The target is a member of the Lrp/AsnC family of transcriptional regulators, DNA-binding proteins found in bacteria and archaea. The sequence below may be only one domain of it.

Target sequence: MYCLIYIIEMNSSLDAIDIRILDIFQREGRISSQALAERVGLSTSPCWRRVRKLEKAGVLGRDVTLLNAAALGLDVIAIANVSLEDHHPDSVADFDRMVKARDEIQECFATSGEYDYMLKVICADIAAYDRLLSGHIMRCKAVHQVNTSFVLRSTKQTTALPLPG

The site combines three kinds of surface. A helix presents Y129, D130, L133, S134, G135, M138 and R139, a mixture of greasy and charged side chains. A loop, C140 to V143, leads from it into a strand running from H144 to F150, whose backbone can pair with a binder's. E85, H88 and D90 lie at the edge.

The binder is a nanobody, a single antibody domain that usually grips its target through three loops, CDR1 to CDR3. Its residues are numbered sequentially along the chain, not by an antibody scheme.

Starting nanobody: QVQLQESGGGLVQSGGSLRLSCAASRNIDRFAFIGWYRQAPGNQRELVASILSDGGTFYVDSVKGRFTISRDIAENTVYLQMNSLNPEDTAVYYCKGGFLESGQAQFYWGKGTQVTVSS

In silico complex, binder last:
Amino acid sequence: MYCLIYIIEMNSSLDAIDIRILDIFQREGRISSQALAERVGLSTSPCWRRVRKLEKAGVLGRDVTLLNAAALGLDVIAIANVSLEDHHPDSVADFDRMVKARDEIQECFATSGEYDYMLKVICADIAAYDRLLSGHIMRCKAVHQVNTSFVLRSTKQTTALPLPG
Amino acid sequence: QVQLQESGGGLVQSGGSLRLSCAASRNIDRFAFIGWYRQAPGNQRELVASILSDGGTFYVDSVKGRFTISRDIAENTVYLQMNSLNPEDTAVYYCKGGFLESGQAQFYWGKGTQVTVSS
């Protein structure tokens, strides 16, 4: 719902060239201003003004380098489904605090259905994951059950958003 | 089926000591996590101390230096040594054990033992 409302408002002010700029940025990152202008068919000054407009609108996020986890010895990805015994604000805050403190926990979603949360976890190995479970997740007072699926292979991973138009 | 049974609670004067025991119906070296929790009247149940399968321990700040969690695998029992007790330690104390197998965690609670510290 928030995403749809945001996209509708931004689409009323974005043209086809703006969409092309965004698609280039989300796929290629560190492209030079000159290379970007050439790719979209503009001189550098008008291209730069469009980029500044997109920055001021808040459409462009942080500029970070993606790392190769396998090259760093981070060989395990786990999807952990967690249920809580209760949803008292103190219990939720305790769990949330634990999640925010652990870099191994890459994503945490509050989900509908059988479980309360889904975590995406990255670790060096199964033993490291077990230590995260036993030493941190299981220590949260309200955690009732954890079911983990280990990722055997990643068949698709992308940061590219589906752009309007 | 896993069963946990606490014992060793009772009435003690401020400054005194008690040792709680949590006896398990299965080998405690199979637990990835064993914790002591307490619940004072009108409060939520809260963690006090825990011990992991590798022997690593954790204590909340209010009990550090006063309480010691330990285990005896041969006796299949986890202990909580409580020293320098004060009336704020009055609560029902519960033992919680967690099995972990292939990323699947399941928990079991004991029935609790009352600790009362008089001023």
């Amino acid at each position: 719902m928030y995403c749809l409302i945001y996209i509708i408002e931004m689409n009323s002010s974005l043209d086809a060239i703006d969409i092309r700029i965004l698609d280039i940025f989300q796929r290629e990152g560190r492209i030079s201003s000159q290379a970007l202008a050439e790719r979209v068919g503009l001189s550098t000054s008008p291209c730069w003004r469009r980029v500044r407009k997109l920055e001021k609108a808040g459409v462009l996020g942080r500029d970070v380098t993606l790392l190769n986890a396998a090259a760093l010895g981070l060989d395990v990805i786990a999807i952990a489904n967690v249920s809580l015994e209760d949803h008292h604000p103190d219990s939720v805050a305790d769990f949330d605090r634990m999640v925010k403190a652990r870099d191994e926990i890459q994503e945490c979603f509050a989900t509908s259905g059988e479980y309360d949360y889904m975590l995406k976890v990255i670790c060096a190995d199964i033993a490291a994951y077990d230590r995260l479970l036993s030493g941190h997740i299981m220590r949260c007072k309200a955690v009732h059950q954890v079911n983990t699926s280990f990722v055997l292979r990643s068949t698709k991973q992308t940061t590219a958003l589906p752009l309007p138009g | 089926q896993v069963q946990l049974q606490e014992s060793g609670g009772g009435l003690v004067q401020s400054g005194g000591s008690l040792r709680l025991s949590c006896a398990a119906s299965r080998n405690i070296d199979r637990f990835a996590f064993i914790g002591w929790y307490r619940q004072a009247p009108g409060n939520q149940r809260e963690l006090v101390a825990s011990i992991l399968s590798d022997g690593g321990t954790f204590y909340v700040d209010s009990v550090k230096g006063r309480f010691t969690i330990s285990r005896d695998i041969a006796e299949n029992t986890v202990y909580l040594q409580m020293n320098s007790l004060n009336p704020e330690d009055t609560a029902v104390y519960y033992c919680k054990g967690g099995f972990l197998e292939s990323g699947q965690a399941q928990f079991y609670w004991g029935k609790g033992t009352q600790v009362t510290v008089s001023s």

In the starting model, the binder's CDR3 lay along the target's helix and strand, while CDR1, CDR2 and several framework residues added contacts, many of them around R139. Everything here, structures and outcomes alike, is a computed prediction; no assay was run.

## Variant 1: L100Y

The first substitution was L100Y, in CDR3. Should it be made, the model expected recognition of the target to deteriorate. In the starting design, L100 rested against D130 and L133 on the target's helix. With Y100 the model could not settle on a reliable placement, so the new contacts cannot be read. Tyrosine is bulkier than leucine and carries a polar hydroxyl, which may suit the spot beside L133 less well. The starting design remained the current lead.

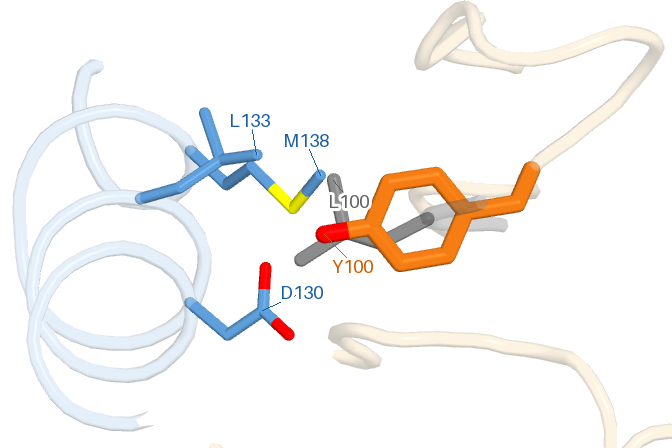
L100Y in close-up, with the old side chain in gray, the new one in orange and the target's D130, L133 and M138 in blue. Only one of the repeated predictions is pictured each time, with dashes for its possible hydrogen bonds; the text counts only contacts that most of the models share.

## Variant 2: F107P

This variant replaced a CDR3 phenylalanine with proline, F107P. With that substitution, the predicted hold of the binder on the target loosened greatly. F107 had lain against M138, V143 and H144, where the target's helix, loop and strand come together. The variant gave no trustworthy pose. Proline is smaller and more rigid than phenylalanine, so it probably filled this greasy spot poorly. The lead was unchanged.

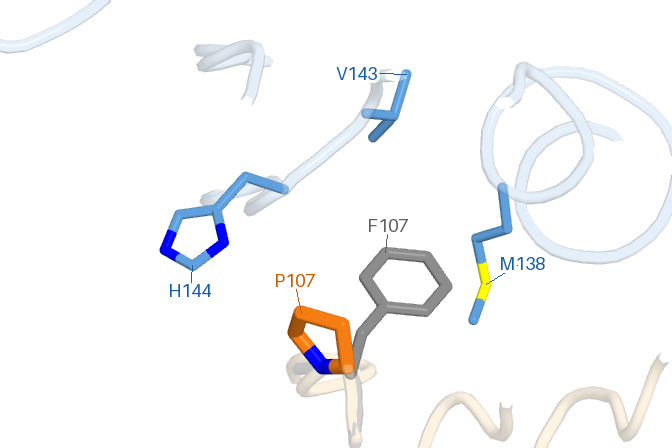
F107P laid onto the earlier design's pose, beside the target's M138, V143 and H144.

## Variant 3: A32Q with L100I

Two substitutions were made together: A32Q in CDR1 and L100I in CDR3. A quick pass on the pair: it seemed to hurt predicted binding. A32 had only grazed the target's S134, while L100 held its place against D130 and L133. The resulting pose was too uncertain to show what replaced those contacts. Glutamine is larger and more polar than alanine, and isoleucine is shaped differently from leucine, but the pair cannot show which change did the harm. Neither was carried forward.

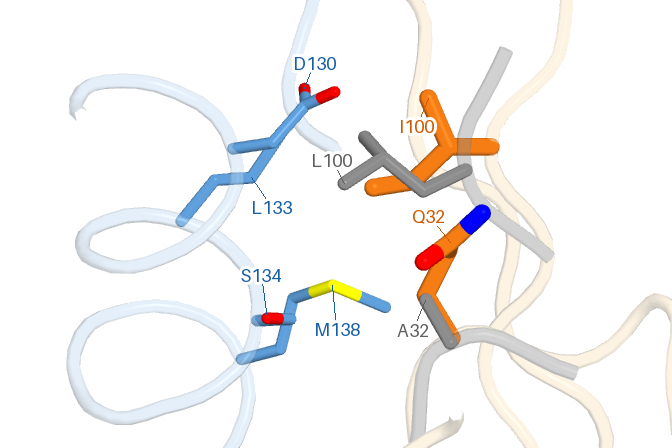
A32Q and L100I in close-up, with the target's D130, L133, S134 and M138.

## Variant 4: G98V with F107M

Another CDR3 pair followed, G98V and F107M. Benchmarked against the current lead, this variant ranked far lower for predicted binding. G98 had made only a slight contact with the target's M138, whereas F107 touched M138, V143 and H144. No dependable pose emerged. Methionine is greasy, like phenylalanine, so loss of hydrophobic character at 107 is not an obvious explanation. The added bulk at 98 may have contributed, but the pair leaves that open. The starting design still led.

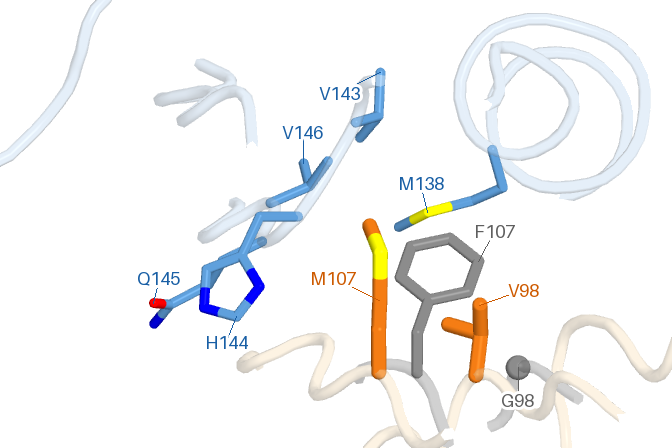
G98V and F107M in close-up, with the target's M138, V143, H144, Q145 and V146.

## Variant 5: F107I

Here position 107 changed alone, F107I. When the substitution was introduced into the current lead, predicted binding to the target improved. I107 kept its contact with M138 and H144, gave up V143, and gained backbone-to-backbone hydrogen bonding with H144. Elsewhere, the side chain of K96 now reached the backbone of M138 and C140 instead of V143, and L100 lost its contact with L133. The compact, greasy isoleucine probably suited this spot better than the larger aromatic ring. F107I was carried forward, making this variant the current lead.

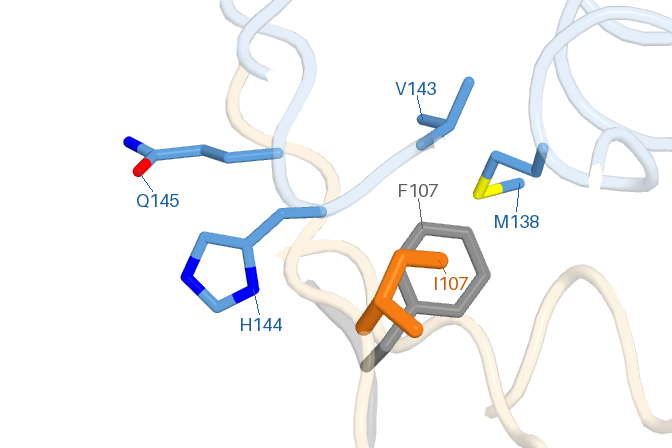
F107I in close-up, with the target's M138, V143, H144 and Q145.

## Variant 6: G98A

This substitution, G98A, added a single methyl group in CDR3. Should it be made, recognition of the target was predicted to deteriorate severely. G98 had been only lightly in contact with M138, so little direct contact was at stake. The model found no reliable pose for A98. One inference is that this part of the loop has no room for a side chain, or needs glycine's flexibility. The lead, with I107, stood.

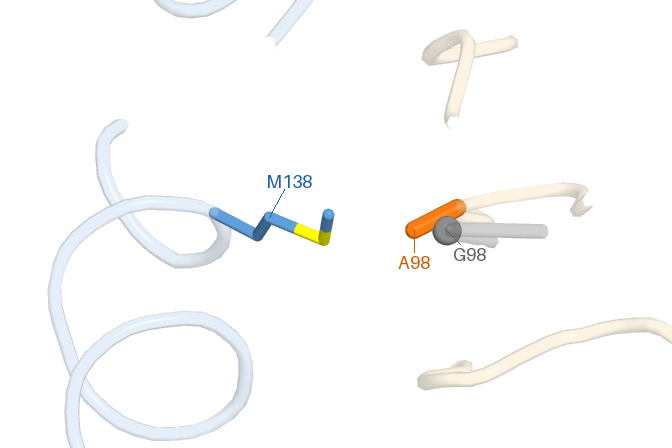
G98A in close-up, next to the target's M138.

## Variant 7: F58G

In CDR2, F58G removed an entire aromatic side chain. With it, the predicted hold of the binder on the target loosened greatly. F58 had been set against R139, at the end of the target's helix. Glycine has no side chain with which to keep that contact, and the model lost confidence in the pose as a whole. The missing aromatic surface is a plausible cause in this background. F58 was retained.

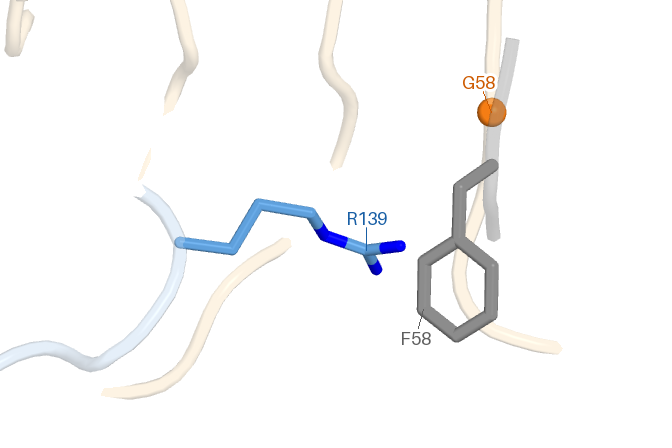
F58G in close-up, beside the target's R139.

## Variant 8: I107L

Position 107 changed again, this time from isoleucine to leucine, I107L. A quick pass on the substitution: it seemed to help predicted binding by a large margin. L107 kept the contacts with M138 and H144, including the backbone hydrogen bonding to H144, and recovered the touch on V143. The side chain of K96 also gained hydrogen bonds to the backbone of K141 and V143. Leucine is the same size as isoleucine but branches differently, which may let it fill this greasy spot more completely. I107L was carried forward, so the current lead now had L107.

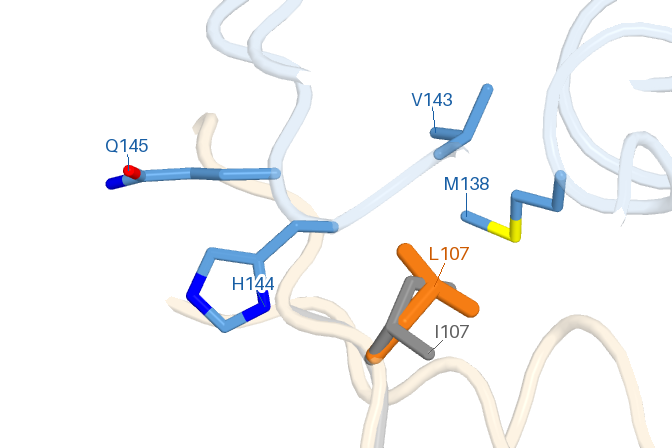
I107L in close-up, with the target's M138, V143, H144 and Q145.

## Variant 9: G103H with A105V

Two more CDR3 residues changed together, G103H and A105V. Benchmarked against the current lead, the variant ranked far lower for predicted binding. G103 had paired backbone to backbone with T148 on the target's strand; H103 instead had a backbone hydrogen bond to N147. V105 kept its backbone pairing with V146 and also touched M138. Q106 lost its hydrogen bond to the backbone of H144. The disturbed strand pairing may explain the drop, though the two substitutions cannot be separated. Neither was kept.

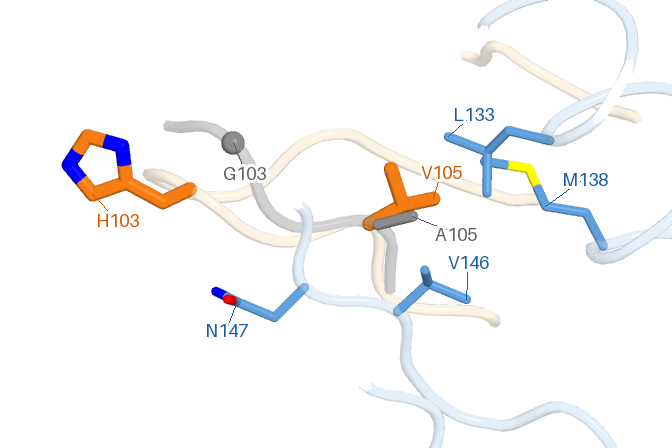
G103H and A105V in close-up, with the target's L133, M138, V146 and N147.

## Variant 10: G103Y

This variant put a large aromatic residue at 103, G103Y. When it was introduced into the current lead, predicted binding to the target held about steady. Y103 kept the backbone pairing with T148 and spread over I126, Y129, D130, T148 and F150, a sizeable new patch. The contacts do not explain why so much added surface brought no predicted gain. They do show that a bulky side chain can sit here without breaking the strand pairing. G103 stayed in the lead.

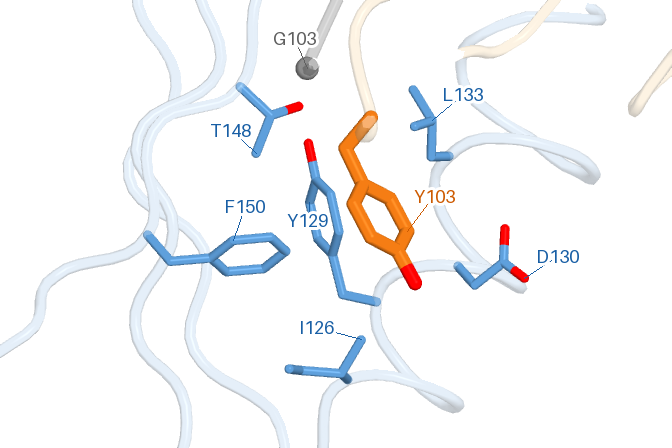
G103Y in close-up, with the target's I126, Y129, D130, L133, T148 and F150.

## Variant 11: F33Y with F99I

The next pair was F33Y in CDR1 and F99I in CDR3. Should both be made, recognition of the target was predicted to improve. Y33 kept the contacts F33 had with M138 and R139, and I99, where phenylalanine had made no steady contact, now brushed M138. Elsewhere, Q44 gained contact with H88 and L100 regained D130, while A32 let go of M138. Tyrosine keeps the aromatic ring and adds a polar group, which may suit a spot beside charged R139. Still, the gain belongs to the pair. Both substitutions were carried forward.

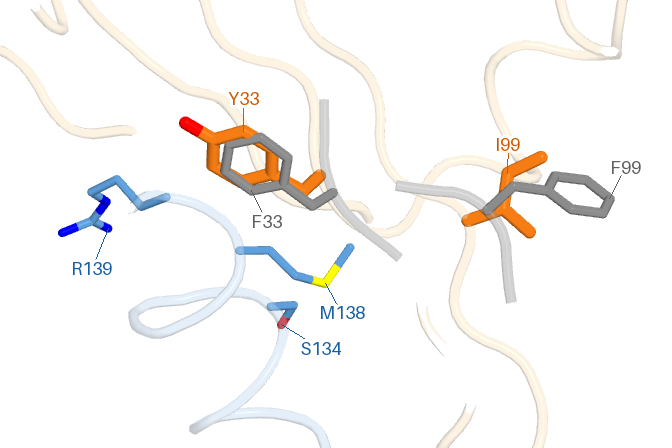
F33Y and F99I in close-up, with the target's S134, M138 and R139.

## Variant 12: A105K

In CDR3, A105K exchanged a small residue for a long, charged one. With it, the predicted hold of the binder on the target loosened greatly. A105 had nestled against M138 and V146 while its backbone paired with V146. The variant had no reliable pose. Lysine's length and positive charge are probably a poor match for a tight spot between two greasy residues. A105 remained.

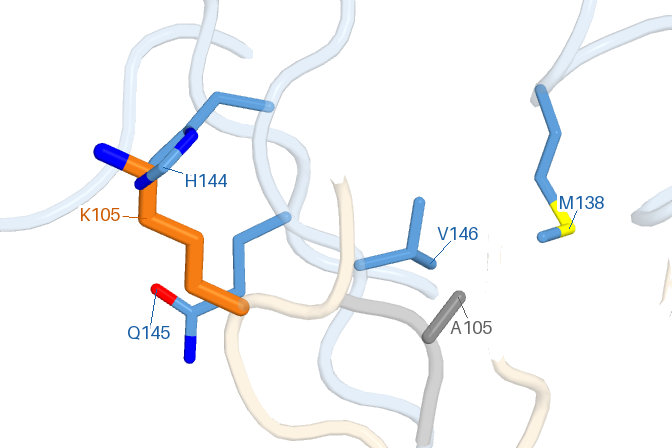
A105K laid onto the earlier design's pose, with the target's M138, H144, Q145 and V146.

## Variant 13: L52T with K96R

This pair joined L52T in CDR2 to K96R in CDR3. A quick pass on the two: they seemed roughly neutral for predicted binding. T52 kept the contact with S134 but lost G135. R96 preserved the side-chain hydrogen bonds to the backbone of C140, K141 and V143, and added a salt bridge to E85. Some contacts made by Q44 and Q106 disappeared. Arginine is long and positive like lysine, which probably explains why the hydrogen bonds survived. Gains and losses may have offset each other, but the pair cannot show that. The lead was unchanged.

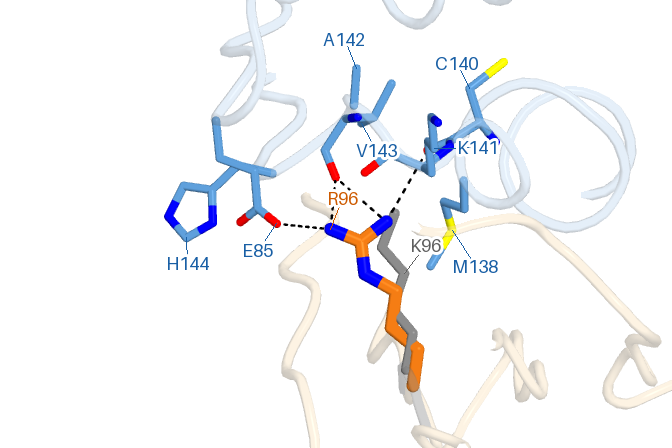
The K96R side of the L52T and K96R variant, with the target's E85, M138, C140, K141, A142, V143 and H144.

## Variant 14: F58G

F58G was tried again, now in a lead carrying Y33, I99 and L107. Benchmarked against that lead, the variant ranked about equally for predicted binding. As expected, G58 had no steady contact with the target, so the touch on R139 was gone, while K96 gained a hydrogen bond to the backbone of M138. The same substitution had been very costly in the earlier background. Perhaps the improved interface relied less on F58, but the contacts do not settle it. F58 stayed.

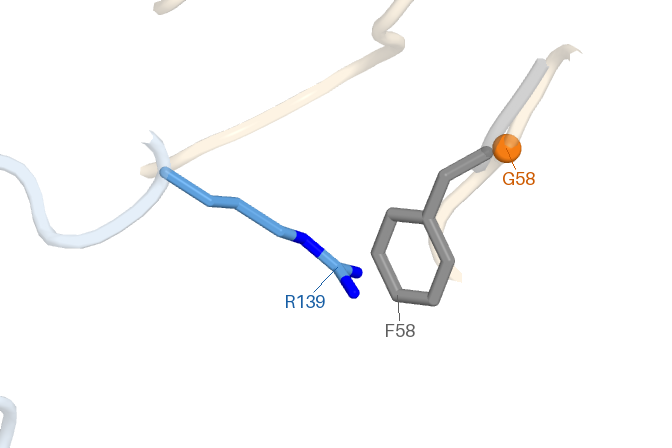
F58G in the later lead, beside the target's R139.

## Variant 15: S102T

S102T added one methyl group in CDR3. When it was introduced into the current lead, predicted binding to the target held about steady. S102 had only skimmed F150; T102 made similarly light contact with I126, D130 and F150, and the backbone of G103 gained a hydrogen bond to D130. Serine and threonine are both small and polar, so a small effect is unsurprising. The lead kept S102.

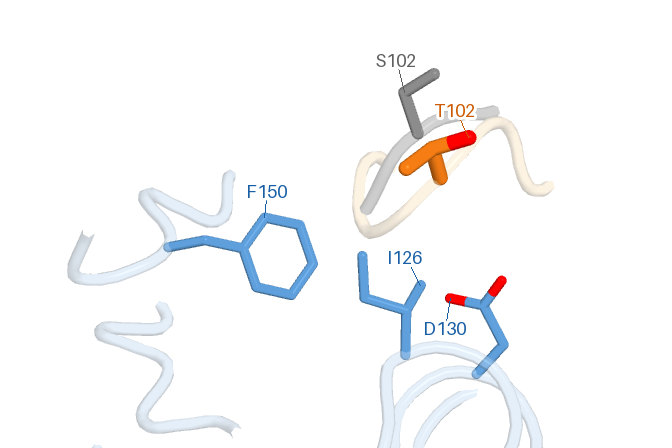
S102T in close-up, with the target's I126, D130 and F150.

## Variant 16: A32L

In CDR1, A32L replaced a small residue with a larger greasy one. Should it be made, recognition of the target was predicted to deteriorate. L32 did gain contact with M138, where A32 had only grazed S134. But L100 lost D130 and L133, and G103 lost its backbone pairing with T148. The extra bulk may have shifted CDR3, costing more than the new contact was worth. A32 was retained.

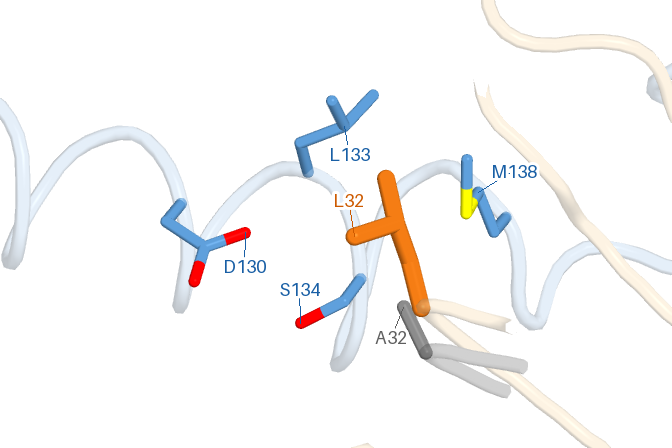
A32L in close-up, with the target's D130, L133, S134 and M138.

## Variant 17: L52I

L52I exchanged one greasy CDR2 residue for another of equal size. With it, the predicted hold of the binder on the target was essentially unchanged. I52 kept S134 and lost G135. The similar size and character of the two side chains probably account for the small effect. L52 stayed in the lead.

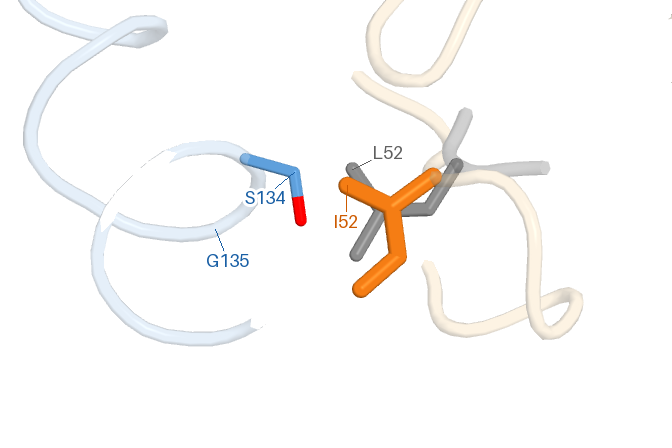
L52I in close-up, with the target's S134 and G135.

## Variant 18: K96D

The last substitution, K96D, reversed a charge in CDR3. A quick pass on it: it seemed to hurt predicted binding badly. K96's side chain had held the backbone of C140, K141 and V143. The model could not place the variant reliably. Aspartate is shorter and negative, so it probably could not span the same distance, and it would bring a like charge towards E85. K96 remained.

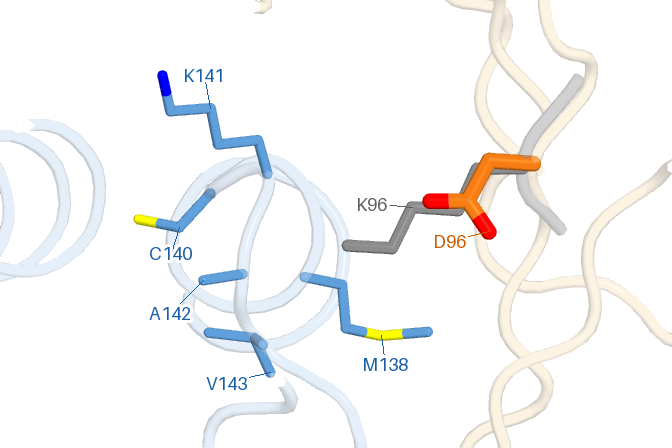
K96D laid onto the earlier design's pose, with the target's M138, C140, K141, A142 and V143.

## The final design

The best design overall was therefore the lead set by variant 11. It differs from the start by F33Y, F99I and F107L, and was predicted to bind far better than the starting nanobody.

Final nanobody: QVQLQESGGGLVQSGGSLRLSCAASRNIDRFAYIGWYRQAPGNQRELVASILSDGGTFYVDSVKGRFTISRDIAENTVYLQMNSLNPEDTAVYYCKGGILESGQAQLYWGKGTQVTVSS

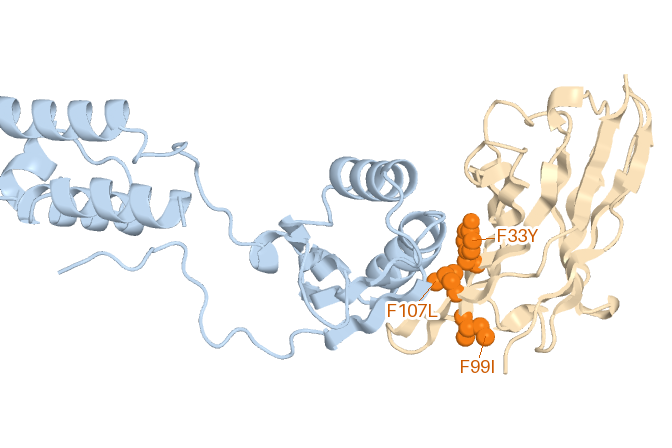
The whole final complex, with the target in pale blue, the binder in pale orange and the side chains that differ from the start as orange spheres.

## What this target wants from a binder

The predictions favor a CDR3 that pairs with the target's strand and fills the greasy corner beside it. Position 107 matters most clearly: leucine did best against M138, V143 and H144, ahead of isoleucine, then phenylalanine. Proline did badly, as did methionine, though methionine was tested only alongside G98V.

Nearby, the predictions favor little bulk. G98 did not tolerate even alanine. A105 fits between M138 and V146, and lysine there was very costly; valine also failed, but together with G103H. At 103, the backbone pairing with T148 looks worth protecting, and tyrosine was tolerated without adding any predicted benefit.

At 96, a long, positive side chain suits the backbone of the 140 to 143 loop. Arginine was acceptable alongside L52T, while aspartate was not. At 100, leucine is favored against D130 and L133: tyrosine was worse, and isoleucine was worse in a pair with A32Q. Position 32 is best kept small, since leucine there did harm by itself.

An aromatic residue at 33 suits M138 and R139, with tyrosine favored over phenylalanine only as part of a pair with F99I. Positions 52 and 102 accepted close relatives with little change. F58 looked essential in one background and dispensable in a later one, so its value depends on the rest of the interface. Q44, Q104 and W109 also touch the target in the final model, but they were never varied, so their importance remains untested.